User: The target is antitermination protein NusG from Flavobacteriales.

Target sequence: MSWYALQTKPRNEKKVARVLEILGIIVYCPLITEIYQWSDRKKKIVRPLIPSYIFLKLDAHQYNLVFDVPGVVRYLFWQGKPAVVRDSEIEVMKIWLSDEIIDAKVENLQPGDVFKVSKGLFKGKEGIVYEVNKNRVQLLLKEFGIKITITRKQRKKVFS

Starting binder: QFLFELDKKNPKASLDEFKKAVRERVGDEKKADLLDELIEEYRDDSPDEKDLMVKLINKLLNQ

This is the structural model for those sequences.
């Protein structure tokens, strides 16, 4: 089984994900929590980290089942084949996007991003996690064409 | 079999009735919570989109 990226209509990511989960498909919709100060109150907003995309882990005979679900557009393709995301990349997103206070940035891959990682101090597997330090990770999803930078916000406290 | 239709004259109250009917039909609280969240995502959508959602859930519950 492999992870695939499924494009949905805008603002349909959670609708599609919930229907697919009810159908028994393994789904991951990466979410980010943003806190806004409105007047004298804080407002918590949860949104998809990657607009219009969710991730599915499925067998070959489940592949076409998604098209019965309203709001599904298409699978993302890379070089004539469905784009694949690795289990380790999904797991890193799940761990780093947990309930901790974090900052997350999604950018298009630049031509040099993969080359820079391959030649830099932190050489690694293409399209995989680079732990920049204990508070910062960078994911290069080559077949998706994006990079994701997740930073943990830490506060120095002395407890005794 | 489970078959529910929205009242086109009062669609918002009909959605709340639908959520209640779905929860009573479904024995699994976790699945019922997921269905509740799904139904709520359609509250501000067009009547046609709500009808499609209701037909989808009717189909899912009759499998």
């Amino acid at each position: 089984m492999s992870w695939y990226a499924l494009q949905t209509k805008p603002r349909n990511e959670k609708k599609v994900a919930r229907v697919l989960e009810i159908l028994g498909i393994i789904v991951y919709c990466p979410l980010i929590t943003e806190i806004y100060q409105w007047s004298d109150r804080k407002k918590k907003i949860v949104r998809p980290l990657i607009p219009s995309y969710i991730f599915l882990k499925l067998d070959a005979h489940q592949y076409n089942l998604v098209f019965d679900v309203p709001g599904v557009v298409r699978y993302l393709f890379w070089q004539g084949k469905p784009a694949v995301v690795r289990d380790s990349e999904i797991e890193v997103m799940k761990i780093w996007l947990s309930d901790e206070i974090i900052d997350a940035k999604v950018e298009n891959l630049q031509p040099g991003d993969v080359f820079k990682v391959s030649k830099g101090l932190f050489k690694g597997k293409e399209g995989i996690v680079y732990e920049v330090n204990k508070n910062r990770v960078q994911l290069l999803l080559k077949e998706f064409g994006i990079k994701i930078t997740i930073t943990r916000k830490q506060r120095k406290k002395v407890f005794s | 079999q489970f078959l529910f239709e929205l009242d086109k004259k009062n669609p918002k109250a009909s959605l709340d009735e639908f959520k209640k009917a779905v929860r009573e039909r479904v024995g699994d609280e976790k699945k019922a919570d997921l269905l509740d969240e799904l139904i709520e995502e359609y509250r501000d959508d067009s009547p046609d989109e709500k009808d499609l959602m209701v037909k989808l859930i009717n189909k899912l519950l009759n499998q």

All structures and effects discussed here are computed predictions, not measurements, and real binding may differ.

The binder's Y42, in helix 2, rests against the target's K15. Is Y42S something I'd regret ordering, binding-wise?

Expert: Probably; predicted binding gets much worse. The candidate has no reliable placement on the target. Serine is likely too short to replace the ring against the hydrocarbon stretch of that lysine.

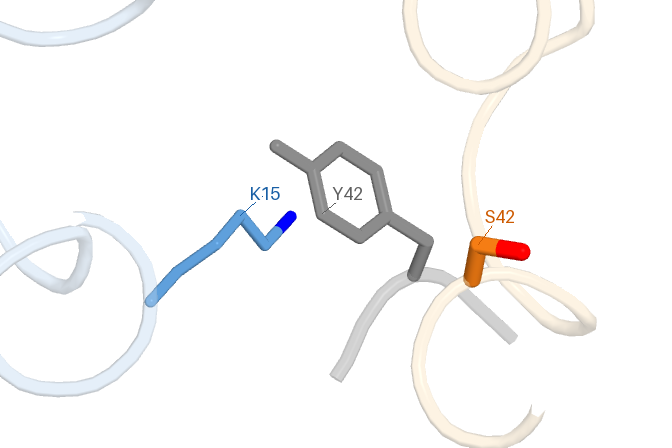
Y42S beside the target's K15, with the old side chain in gray, the new one in orange and target residues in blue. These views use one predicted model apiece and draw its polar contacts as dashes; the text goes by what most predictions agree on, which may be fewer bonds.

User: In helix 3, the binder's L60 touches the target's L23. Does L60A improve binding?

Expert: No, it is predicted to make binding far worse. No convincing complex forms, which suggests that alanine gives up an important hydrophobic contact between the two leucines.

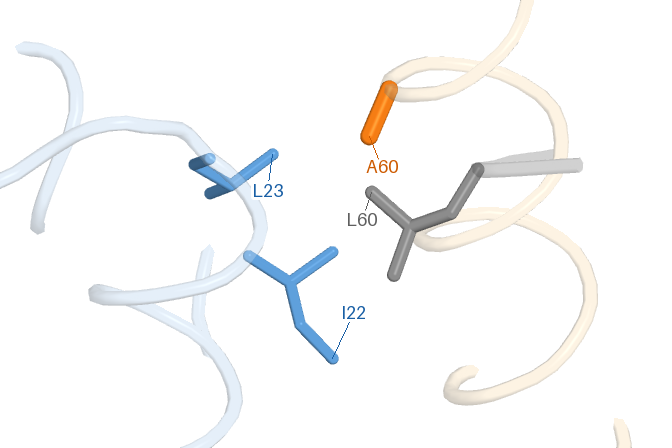
L60A with the target's I22 and L23.

User: The binder's L38, in helix 2, lies against the target's K15, R18 and V19. How does L38D change affinity?

Expert: It probably lowers it sharply, and the binder's position becomes uncertain. Despite the positive charges nearby, this spot seems to need a nonpolar side chain, perhaps because burying a carboxylate against valine is costly.

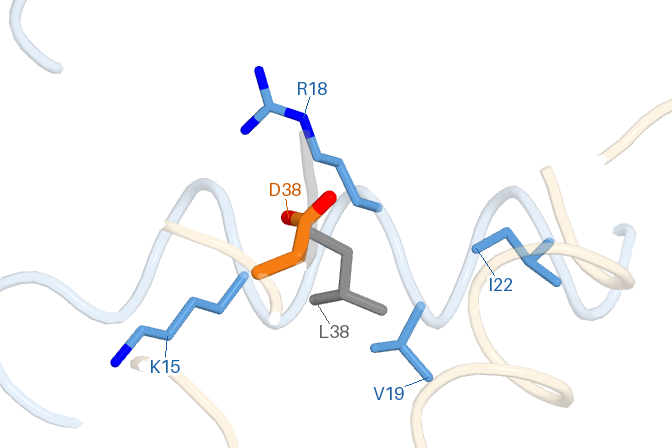
L38D laid onto the earlier design's pose, with the target's K15, R18, V19 and I22.

User: The binder's L35, also in helix 2, touches the target's I22, while L38 meets the target's K15, R18 and V19. Rate L35Y+L38A: helps, hurts, or neutral?

Expert: It helps, by prediction, and this candidate becomes the working design. Y35 keeps the contact with I22, and A38 sits against the target's R18, V19 and I22. Elsewhere, the binder's E41 gains packing against R18, its Y42 reaches V19, and its E49 forms a salt bridge with K15, while its L56 leaves the target's P70. A larger ring and a smaller neighbor may let the helix settle differently, but neither mutation can take the credit alone.

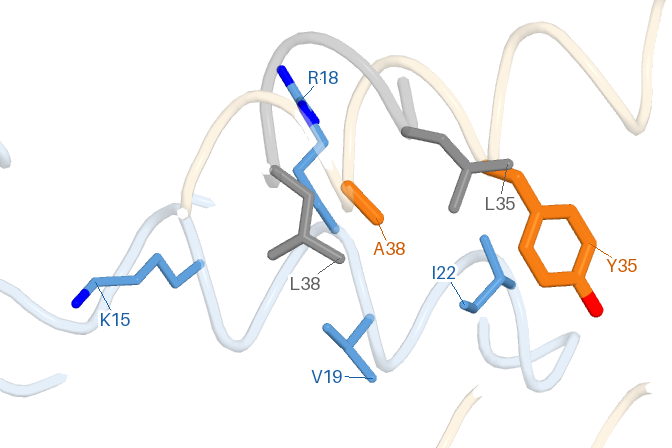
L35Y+L38A with the target's K15, R18, V19 and I22.

User: The binder's L52, in helix 3, only grazes the target's P70. Classify L52E as affinity-enhancing, affinity-reducing, or neutral.

Expert: Affinity-enhancing in the prediction, so it joins the working design. E52 makes fuller contact with P70. Its methylene groups may lie against the proline while its charge stays in water, and extra negative charge may suit a site rich in lysine and arginine.

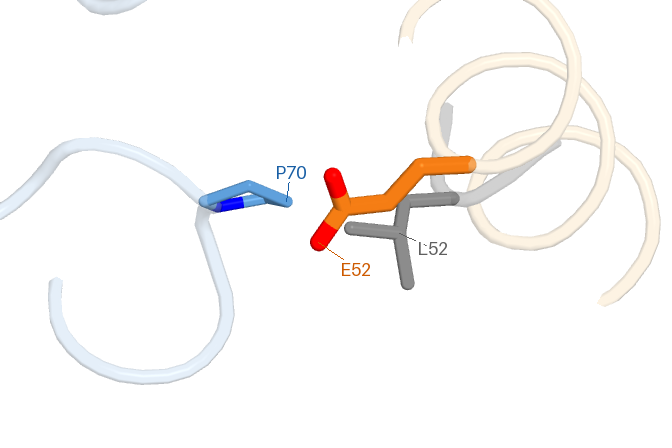
L52E beside the target's P70.

User: The binder's E49, in helix 3, has a salt bridge to the target's K15. What happens to binding when the binder carries E49A?

Expert: Binding probably stays level. A49 makes no lasting contact with the target, so the bridge looks dispensable, possibly because the binder's D45 also pairs with K15. The working design keeps E49.

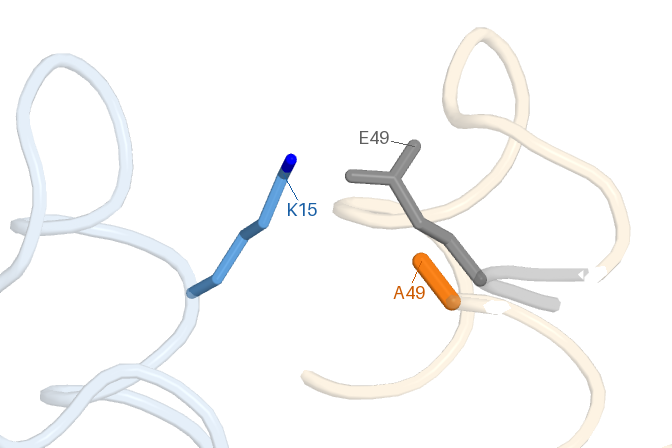
E49A beside the target's K15.

User: The binder's Y35 touches the target's I22, and its L60 now touches both I22 and L23. Would I regret ordering Y35N+L60I?

Expert: Probably; binding is expected to get far worse, and no dependable pose emerges. Asparagine removes a broad ring and isoleucine moves a branch closer to the backbone. Either could spoil the fit on this hydrophobic patch, and this candidate cannot separate them.

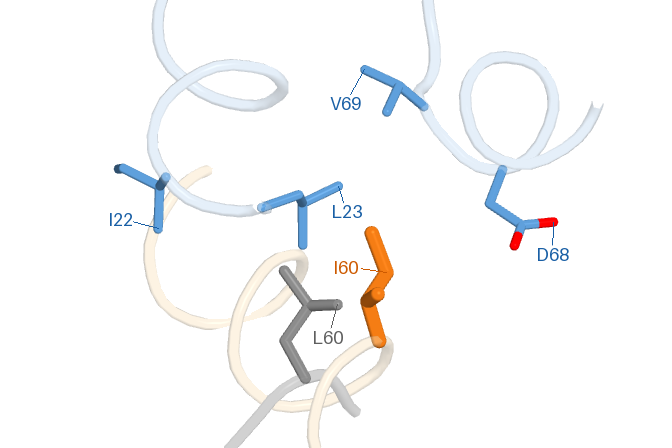
L60I with the target's I22, L23, D68 and V69.

User: The binder's E41, in helix 2, lies along the target's K14, K15 and R18, with a salt bridge to K14. Its E52 touches the target's P70. Does E41Y+E52K improve binding?

Expert: No, modelled binding is much worse. Y41 and K52 touch the same target residues as before, but the bridge to K14 is gone. New contacts from the binder's Y42 and L56 to the target's P70 and D68, respectively, don't compensate, nor does a bridge from its E49 to the target's K9. Removing two acids and adding a base plausibly suits this positive surface poorly, though each mutation's share is unclear.

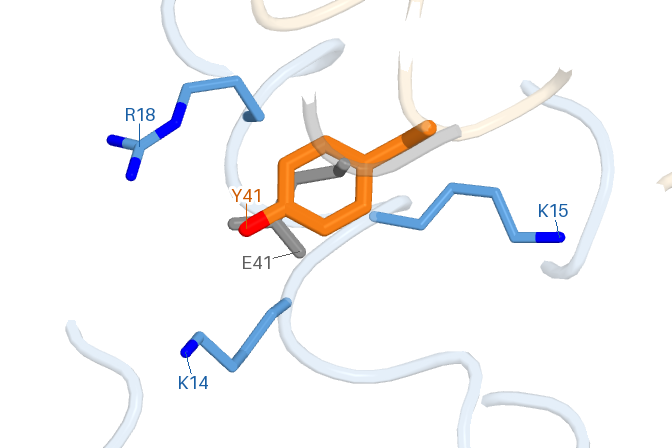
E41Y with the target's K14, K15 and R18.

User: The ring of the binder's Y35 leans on the target's I22. How does Y35I change affinity?

Expert: It probably lowers it a great deal. I35 still touches I22, but the binder's A38 no longer does. Being hydrophobic is apparently not enough here: tyrosine's shape and reach may matter, and a beta-branched residue may fit this helix less well.

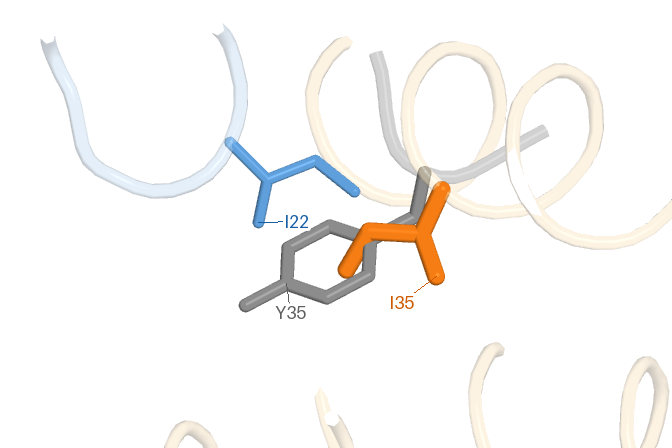
Y35I beside the target's I22.

User: The binder's A38 nestles against the target's R18, V19 and I22. Rate A38W: helps, hurts, or neutral?

Expert: It hurts badly in the prediction, leaving no trustworthy bound arrangement. Tryptophan is probably too bulky for a place where the binder and target helices come so close.

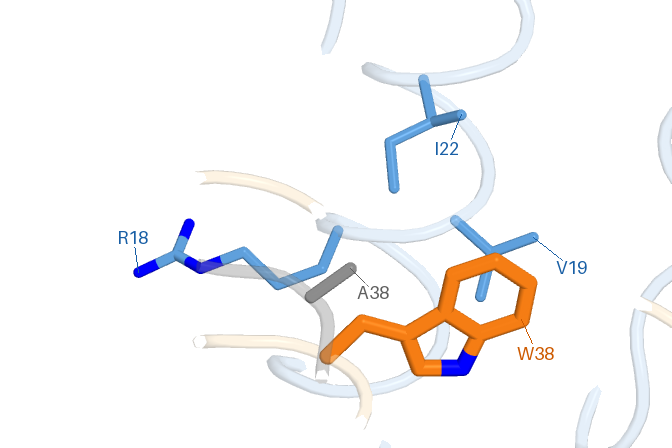
A38W with the target's R18, V19 and I22.

User: The binder's E37, in helix 2, forms a salt bridge with the target's R18. Is E37N affinity-enhancing, affinity-reducing, or neutral?

Expert: It is predicted to be affinity-enhancing, and the working design takes it on. N37 loses the bridge and only brushes R18, so the contacts don't explain the gain. They do suggest that this charge pair is not needed.

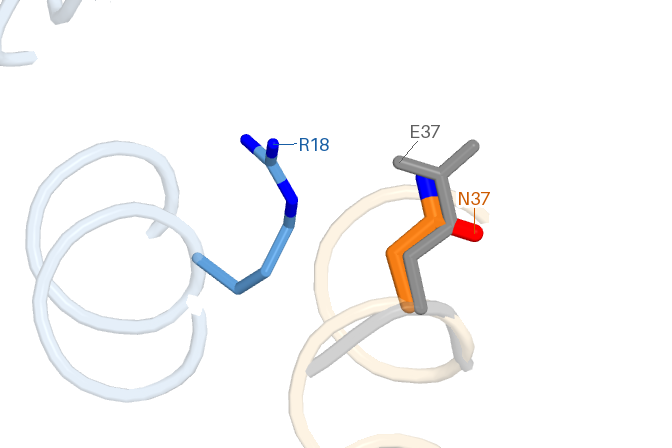
E37N beside the target's R18.

User: The binder's E52 sits against the target's P70. What happens to binding with E52F?

Expert: It probably deteriorates severely, with no well-defined placement for the binder. Aromatic rings often stack well on proline, but glutamate fares better here than either leucine or phenylalanine. That hints that polarity or negative charge matters more than hydrophobic area.

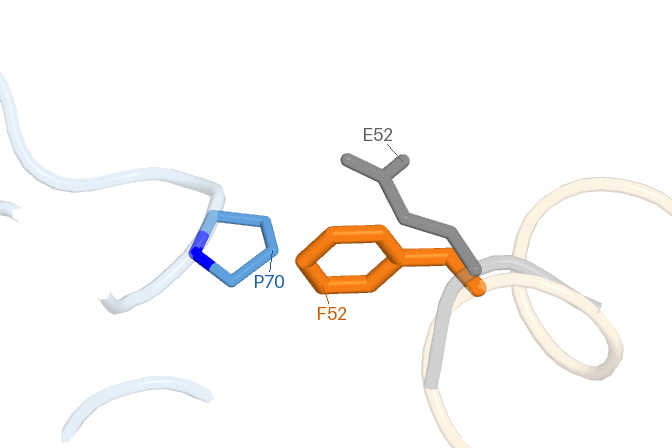
E52F laid onto the earlier design's pose, beside the target's P70.

User: In the working design, the binder's L60 contacts the target's L23. Is L60S an order I'd regret?

Expert: Probably; computed binding gets worse. S60 only skims the target's I22 and L23. The binder's Y42 and L56 pick up the target's V19 and its I57 picks up I22, while its L34 loses the target's E21. As with alanine, a short side chain seems unable to cover the patch that leucine does.

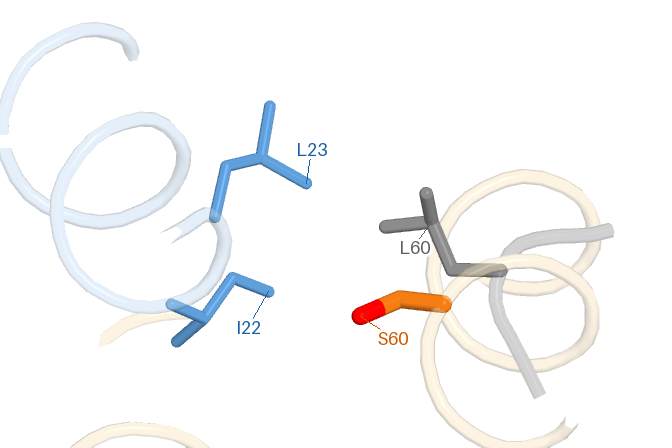
L60S with the target's I22 and L23.

User: The binder's D45, in a loop, makes a salt bridge with the target's K15. Does D45E improve binding?

Expert: No, it's predicted to be roughly neutral. E45 keeps the bridge and adds some packing against K15, so either acid seems able to do the job. D45 stays in the working design.

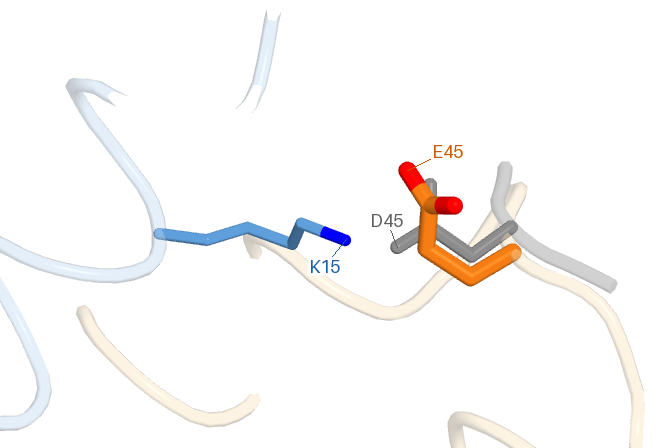
D45E beside the target's K15.

User: The binder's E41 touches the target's K14 and K15 and pairs with the charge of K14. How does E41Y alone change affinity?

Expert: It probably lowers it steeply. The candidate finds no reliable pose, so this mutation is damaging even without E52K. A likely reason is that tyrosine cannot supply the negative charge that pairs with K14.

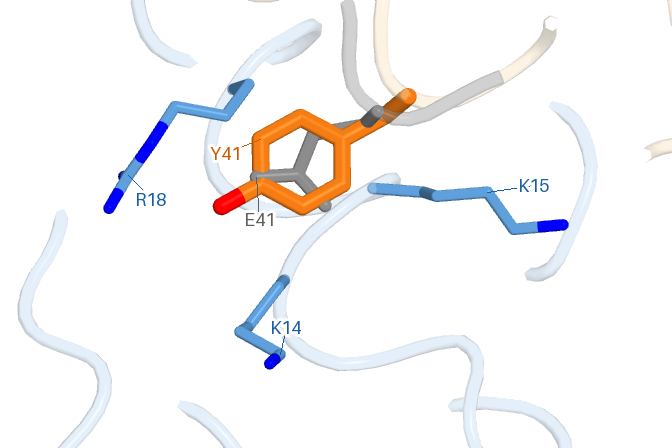
E41Y with the target's K14, K15 and R18.

User: Take that same binder E41, against the target's K14 and K15 and bridged to K14. Rate E41K: helps, hurts, or neutral?

Expert: It hurts predicted binding greatly. The binder adopts a different pose, in which K41 makes only glancing contact with the target's G24. Repulsion from the two target lysines plausibly disfavors the original arrangement.

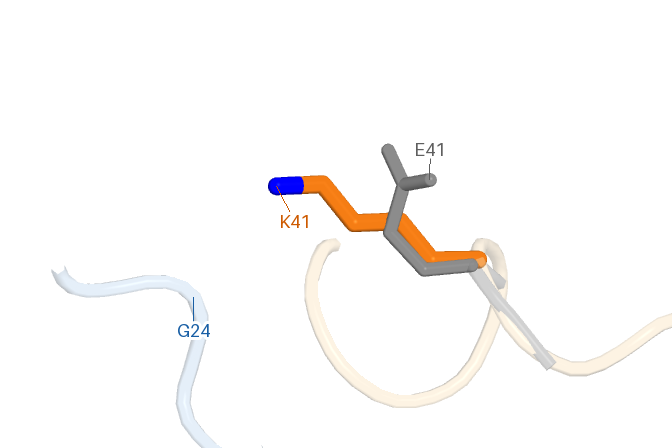
E41K with the old binder laid onto the new pose, beside the target's G24.

User: The binder's N58, in helix 3, has no consistent contact with the target. Classify N58Q as affinity-enhancing, affinity-reducing, or neutral.

Expert: Affinity-enhancing, as modelled, and it enters the working design. Q58 has no consistent target contact either. Elsewhere, the binder's L34 gains the target's I22 and its L56 gains V19 and P70, while its A38 loses V19 and I22 and its E52 loses P70. The effect looks indirect. Glutamine favors helices more than asparagine does and might steady helix 3, but the contacts don't establish a cause.

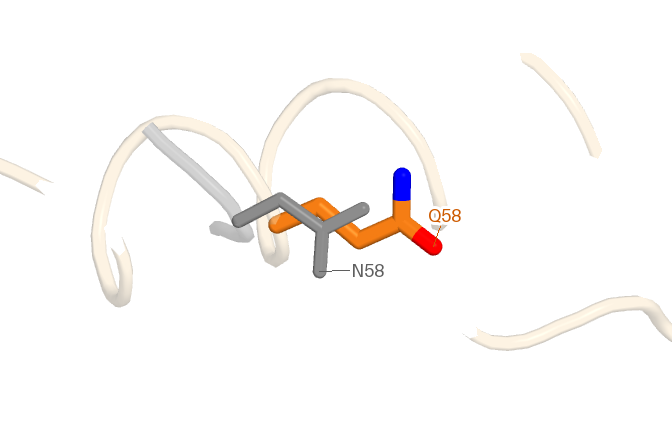
N58Q, with no target residue close enough to be drawn.

User: The binder's A38 now rests only on the target's R18. What happens to binding with A38L?

Expert: It probably stays level, so the working design keeps A38. L38 reaches the target's R18, V19 and I22. The binder's E41 gains a bridge to R18 but stops packing against K15, and its L56 loses V19. Alanine and leucine both seem to fit. This hints that Y35 drives the earlier gain from L35Y+L38A, although the surrounding sequence now differs.

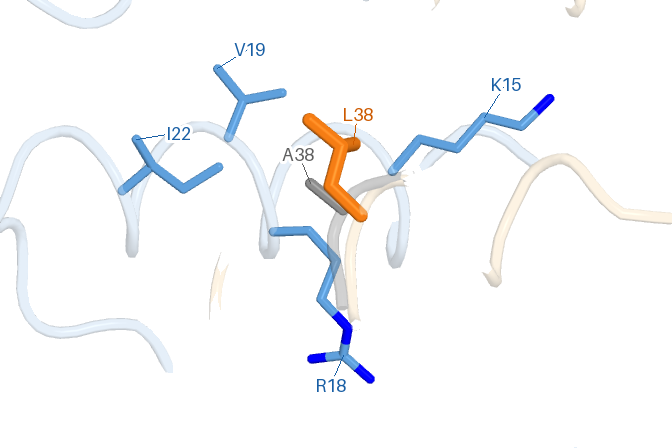
A38L with the target's K15, R18, V19 and I22.

User: Which design comes out best overall?

Expert: The one carrying L35Y+E37N+L38A+L52E+N58Q. It is predicted to bind far better than the starting binder, and its interface is modelled with confidence.

Final sequence: QFLFELDKKNPKASLDEFKKAVRERVGDEKKADLYDNAIEEYRDDSPDEKDEMVKLIQKLLNQ

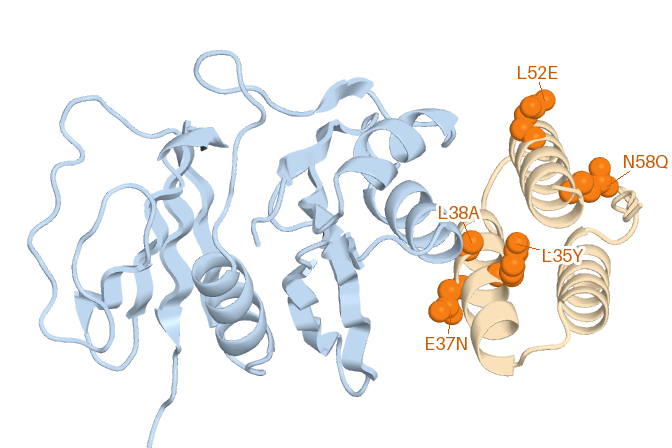
The whole final complex, with the target in pale blue, the binder in pale orange and the side chains that differ from the start as orange spheres.

User: What does this target want from a binder?

Expert: The predictions favor acids facing the target's lysines and well-fitted nonpolar groups over its neighboring hydrophobic patch. On the charged side, the binder's E41 pairs with K14, its Y42 lays a ring against K15, and either acid at binder position 45 pairs with K15. Not every salt bridge matters: those from the binder's E37 and E49 appear expendable, and asparagine is preferred at 37, against the target's R18.

On the hydrophobic side, the binder's L34, Y35 and L60 gather around the target's I22, and its L56 covers V19 and P70, though L34 and L56 are untested by mutation. Binder position 38 suits alanine or leucine. Glutamate at 52 and glutamine at 58 are favored too, even without steady target contacts in the final complex.

In the binder, the predictions argue against tyrosine or lysine at 41, small residues at 42 or 60, isoleucine at 35, aspartate or tryptophan at 38, and phenylalanine at 52.